Researcher: The target is the heme-degrading monooxygenase HmoA from Luteibacter.

Target sequence: MTTPSDPNDSPTPPTPAPGFAVIYRWRIHAGREADFVAAWSRITGLLKSERGSLGARLHRGQDGIWYSYAQWSTEAARAEAFSLGPVDEAAQAVMKDAIAESFPEIPLEPVVDLLIRA

Starting binder: VVSDKELEDLLEELRREPKKKKKKGKFKKFRNPDGEEVTFKVNPYSLQLYFGKKVISFNFYQGGYPFSDLTPKQKEALREALERFLKERRR

All structures and binding outcomes here are computational predictions, and none has been measured.

What does Y to L at position 45 of the binder do?

Modeller: Predicted binding is reduced, so the starting design remains the reference, the best so far. The binder's Y45 sits in a loop and rests against the target's L84, G85 and P86. With leucine, the binder cannot be placed reliably. The broad ring may cover this stretch better than a branched side chain can.

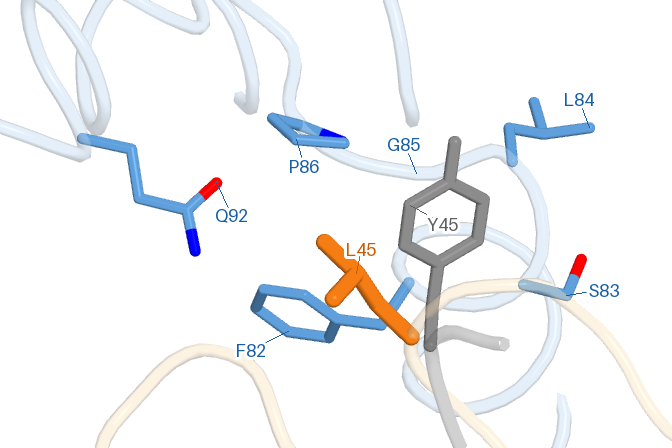
Y to L at position 45 beside target L84, G85 and P86, with the old side chain gray, the new one orange and target residues blue. Here and below, any dashes link polar atoms that lie close in one sampled model; some don't hold up in repeat predictions, and the text doesn't count them.

Researcher: What about I to K at position 56?

Modeller: Predicted binding is much stronger, and this design becomes the reference. The isoleucine, in the binder's fourth strand, has no consistent partner, whereas lysine forms a salt bridge with target E75. The binder's K54 loses its own bridge to E75, so the gain may reflect a better placed positive charge.

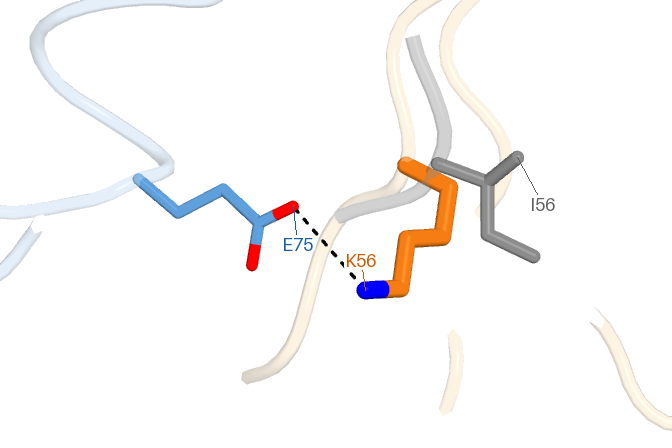
I to K at position 56, with target E75.

Researcher: With K56 in place, how does R to K at position 15 fare?

Modeller: It is expected to hurt badly, so R15 stays. This arginine, in the binder's first helix, lies near the like charge of target K96, and lysine makes no steady contact. Elsewhere, binder N43 loses its hydrogen bond to the backbone of target S83. That may contribute, but the local contacts do not explain the drop.

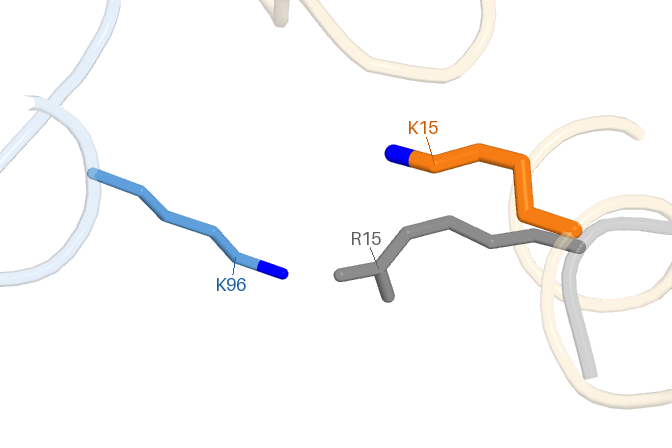
R to K at position 15, with target K96.

Researcher: And N to F at position 59?

Modeller: Predicted binding is far weaker, and the asparagine is kept. From the fourth strand, binder N59 lies against target F82. Phenylalanine could in principle pair with that ring, but the design has no dependable predicted arrangement. The larger side chain may be hard to accommodate.

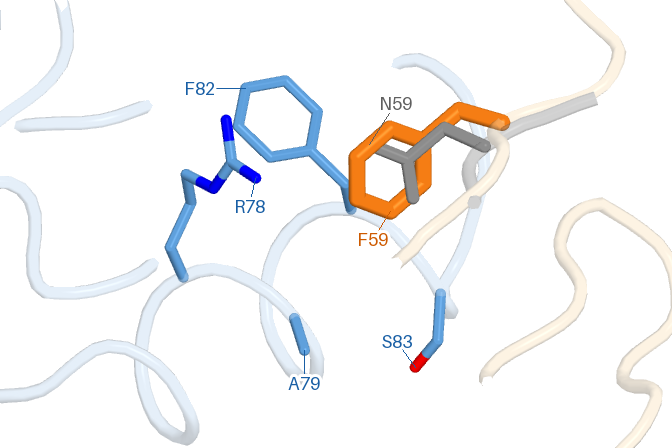
N to F at position 59, with target R78, A79, F82 and S83.

Researcher: What happens with P to S at position 66?

Modeller: Predicted binding is improved, and S66 joins K56 in the reference. The loop proline leans on target E105. Serine preserves that contact and adds a hydrogen bond to the E105 backbone, while binder K54 regains its salt bridge with target E75. Unlike proline, serine can donate hydrogen bonds, which plausibly suits this accessible target backbone.

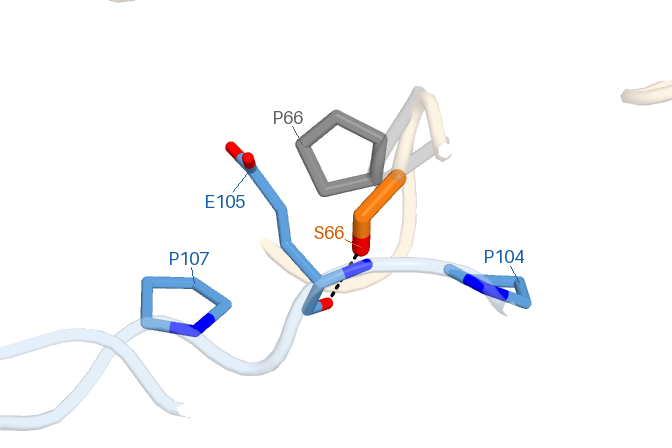
P to S at position 66, with target P104, E105 and P107.

Researcher: How does N to F at position 59 do on this reference?

Modeller: It is predicted to be very harmful and is not kept. Where asparagine touches target F82, phenylalanine reaches R78 and A79 as well, but binder S57 loses its contact with A79. The ring seems to gain its contacts at a neighbour's expense.

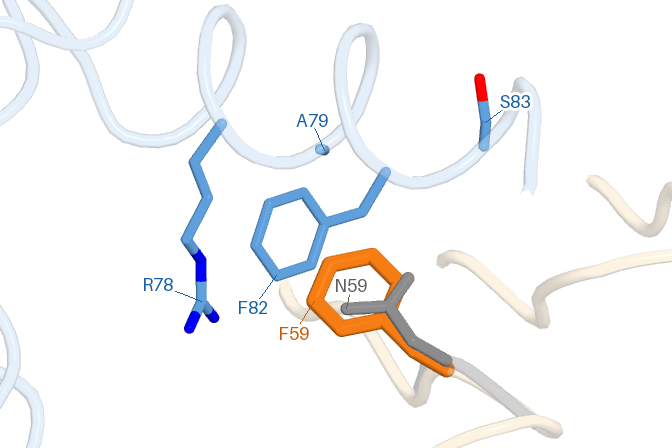
N to F at position 59, shown among target R78, A79, F82 and S83.

Researcher: What about V to R at position 55?

Modeller: Predicted binding is sharply reduced, so valine stays. In the fourth strand, it nestles against E75, A76 and A79 on a target helix, and arginine retains only A76. Binder G64 gains a backbone hydrogen bond with target F103, but binder N43, Y45 and S46 all lose contacts with target S83. A long, charged side chain probably disturbs the close fit against the helix.

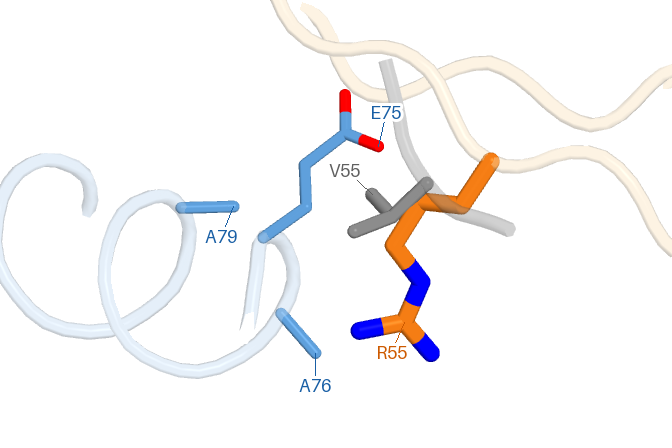
V to R at position 55, with target E75, A76 and A79.

Researcher: And D to G at position 69?

Modeller: Predicted binding is essentially unchanged, and the reference keeps D69. This loop aspartate is close to target E75, another negative charge, while glycine has no steady contact. Any relief of repulsion may be offset elsewhere, since binder K54 loses its bridge to E75 and binder S46 comes away from target S83.

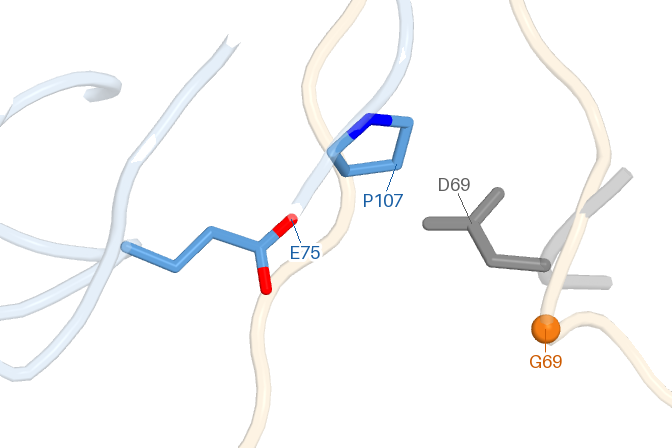
D to G at position 69, with target E75 and P107.

Researcher: What does Y to H at position 61 do?

Modeller: This substitution is expected to hurt a great deal, and tyrosine is retained. From its loop, binder Y61 hydrogen bonds to the backbone of target F82 and G85 and presses against both, along with P86 and Q92. Histidine makes only a backbone hydrogen bond to Q92, and binder S46 loses touch with target S83. The smaller ring probably cannot span the same pocket or reach the same backbone partners.

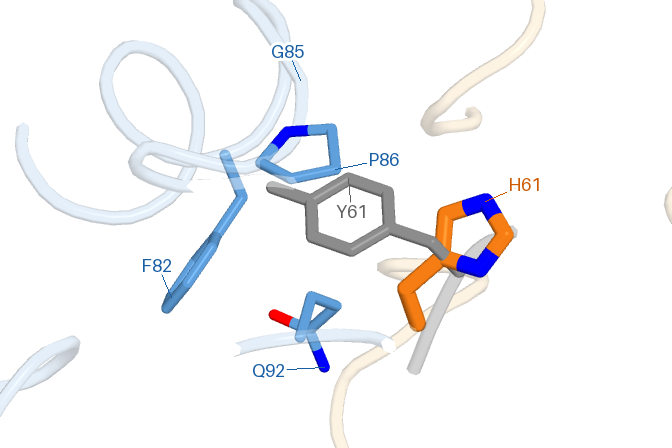
Y to H at position 61, with target F82, G85, P86 and Q92.

Researcher: How about N to A at position 59?

Modeller: It is predicted to be harmless, though no gain, so N59 remains. Alanine only grazes target F82, which asparagine lies against. That contact therefore seems to contribute little, and the trouble with phenylalanine is more likely its bulk than the loss of the amide.

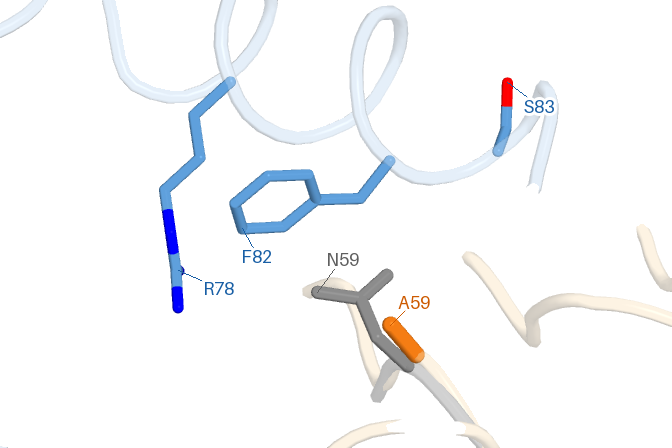
N to A at position 59, with target R78, F82 and S83.

Researcher: What comes of Q to I at position 48?

Modeller: Predicted binding is stronger, so the reference now carries I48, K56 and S66. Glutamine, in the third strand, hydrogen bonds to the backbone of target A79, and isoleucine sits against that alanine instead. Binder S46 and V55 lose contacts with target S83 and E75, respectively, and binder R15 is no longer near target K96. A nonpolar side chain may suit alanine's methyl group better than an amide that must shed water to bind.

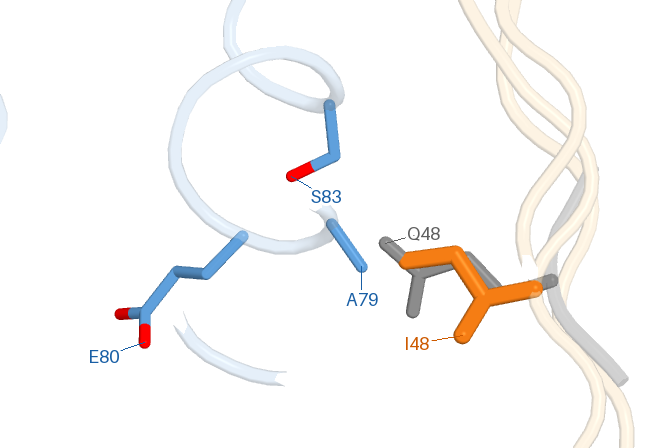
Q to I at position 48, with target A79, E80 and S83.

Researcher: And Q to L at position 62?

Modeller: Predicted binding is much weaker, so glutamine stays. In its loop, binder Q62 touches target F82 and M95 and hydrogen bonds to Q92, whereas leucine keeps only F82. Binder K41 gains a salt bridge with target E80, and binder R15 again approaches target K96. Despite the hydrophobic neighbours, this site appears to need glutamine's reach and polar tip.

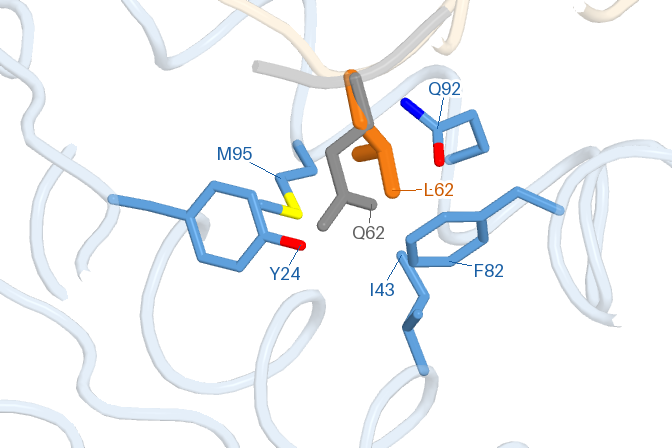
Q to L at position 62, with target F82, Q92 and M95.

Researcher: How does Y to M at position 45 fare?

Modeller: It is predicted to be strongly harmful and is dropped. Tyrosine covers target S83 through P86. Methionine touches F82, G85 and P86 and forms a hydrogen bond with F82, backbone to backbone, but the binder shifts. Its K24 now meets target E80, S83 and L84, while its N43, K54 and V55 lose their respective links to target S83, E75 and A76. Together with the leucine result, this suggests that the tyrosine ring helps seat the binder.

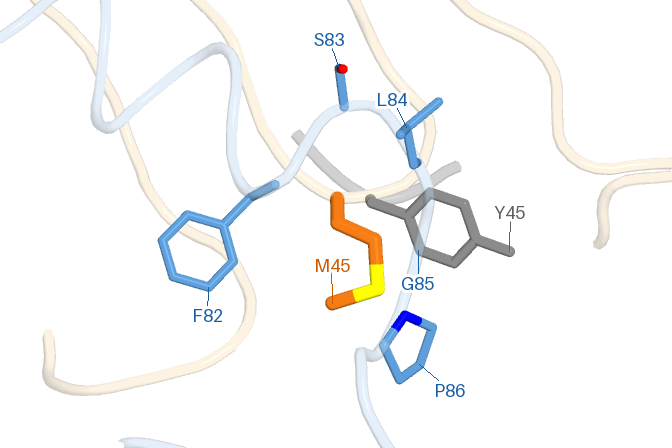
Y to M at position 45, with target F82 through P86.

Researcher: What about G to P at position 64?

Modeller: Predicted binding is reduced, and glycine is kept. The backbone of this loop glycine hydrogen bonds to that of target E105. Proline instead rests on target S102, F103 and P104. Binder S46 gains contact with target S83, while binder Q62 loses target F82. Proline has a restricted backbone and no amide hydrogen, either of which could cost the bond to E105.

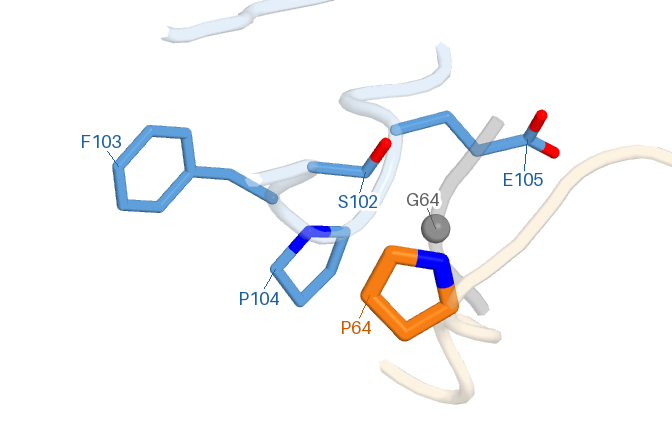
G to P at position 64, with target S102, F103, P104 and E105.

Researcher: With I48 present, what does N to F at position 59 do?

Modeller: Predicted binding is weaker, so the reference stands. Phenylalanine adds target A79 to the F82 contact, and binder S46 meets target S83. However, binder K54 loses its bridge to target E75, binder D69 leaves target P107, and binder R15 nears target K96. Again, bulk here seems to unsettle other parts of the interface.

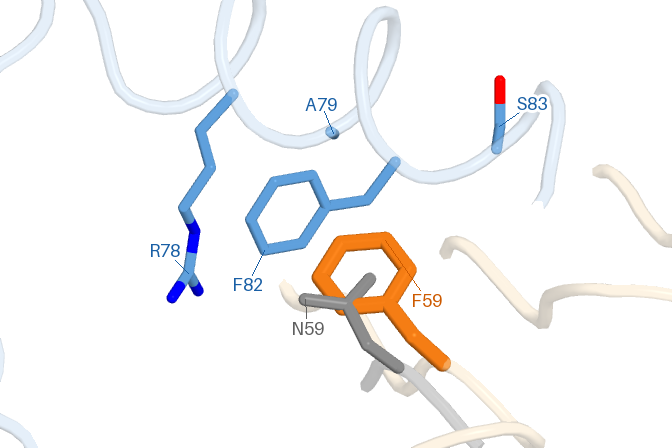
N to F at position 59, alongside target R78, A79, F82 and S83.

Researcher: And D to N at position 69?

Modeller: That is expected to hurt, so D69 stays. In this reference the aspartate lies near target E75 and against P107. Asparagine removes the like charge but only brushes P107, while binder K54 loses its bridge to E75 and binder R15 approaches target K96. Glycine also loses that bridge, harmlessly on an earlier reference, so the contacts do not fully explain the difference.

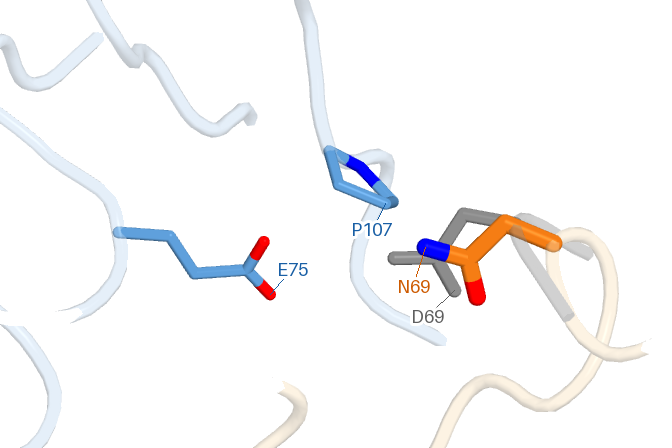
D to N at position 69, with target E75 and P107.

Researcher: What happens with K to V at position 56?

Modeller: Predicted binding is reduced, and lysine is retained. Here binder K56 only skims target E75 and P107. Valine makes marginal contact with E75, and binder S46 gains target S83. These contacts explain little, but both valine and isoleucine trail lysine, suggesting that a positive charge near E75 is useful even without a steady salt bridge.

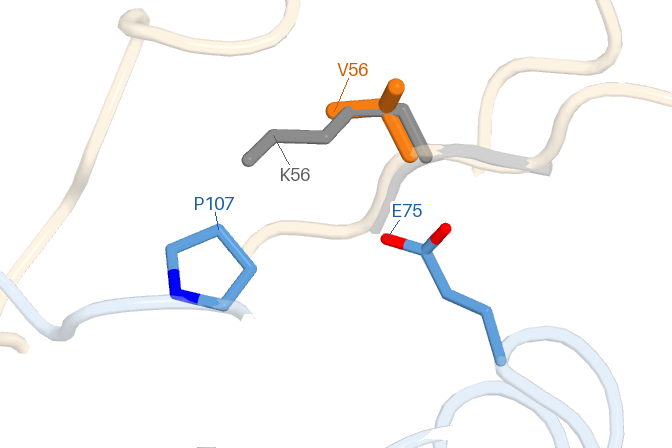
K to V at position 56, with target E75 and P107.

Researcher: Which design is best overall?

Modeller: The one combining Q to I at position 48, I to K at position 56 and P to S at position 66. Its predicted binding is much stronger than the starting design's, and its interface is modelled with confidence.

Final binder: VVSDKELEDLLEELRREPKKKKKKGKFKKFRNPDGEEVTFKVNPYSLILYFGKKVKSFNFYQGGYSFSDLTPKQKEALREALERFLKERRR

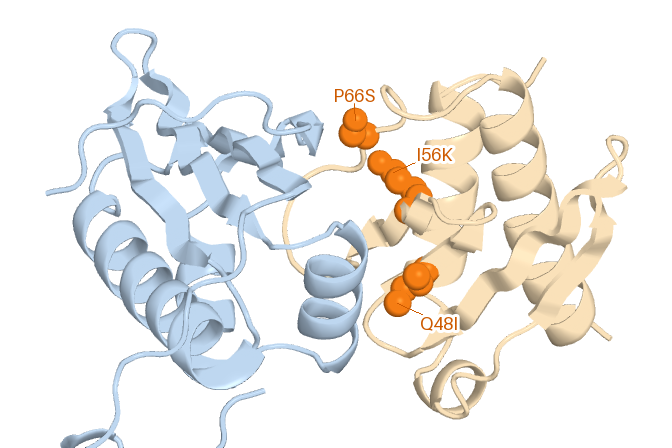
The whole final complex, with the target pale blue, the binder pale orange and the side chains that differ from the start as orange spheres.

Researcher: What does this target want from a binder?

Modeller: Along the target helix, the predictions favor branched nonpolar residues, binder I48 and V55, against target A79 and A76, and lysine at binder position 56 near target E75. Around target F82 through P86, they favor tyrosines at binder positions 45 and 61, with glutamine at 62 reaching target Q92. At target E105, they favor backbone hydrogen bonds from binder G64 and S66.

They disfavor smaller replacements for those tyrosines, arginine at binder position 55, leucine at 62 and proline at 64 or 66. Position 59 tolerates a small side chain but does poorly with phenylalanine, even when it adds contacts. For less clear reasons, they also favor keeping binder R15, and removing the charge of binder D69 brings no predicted gain.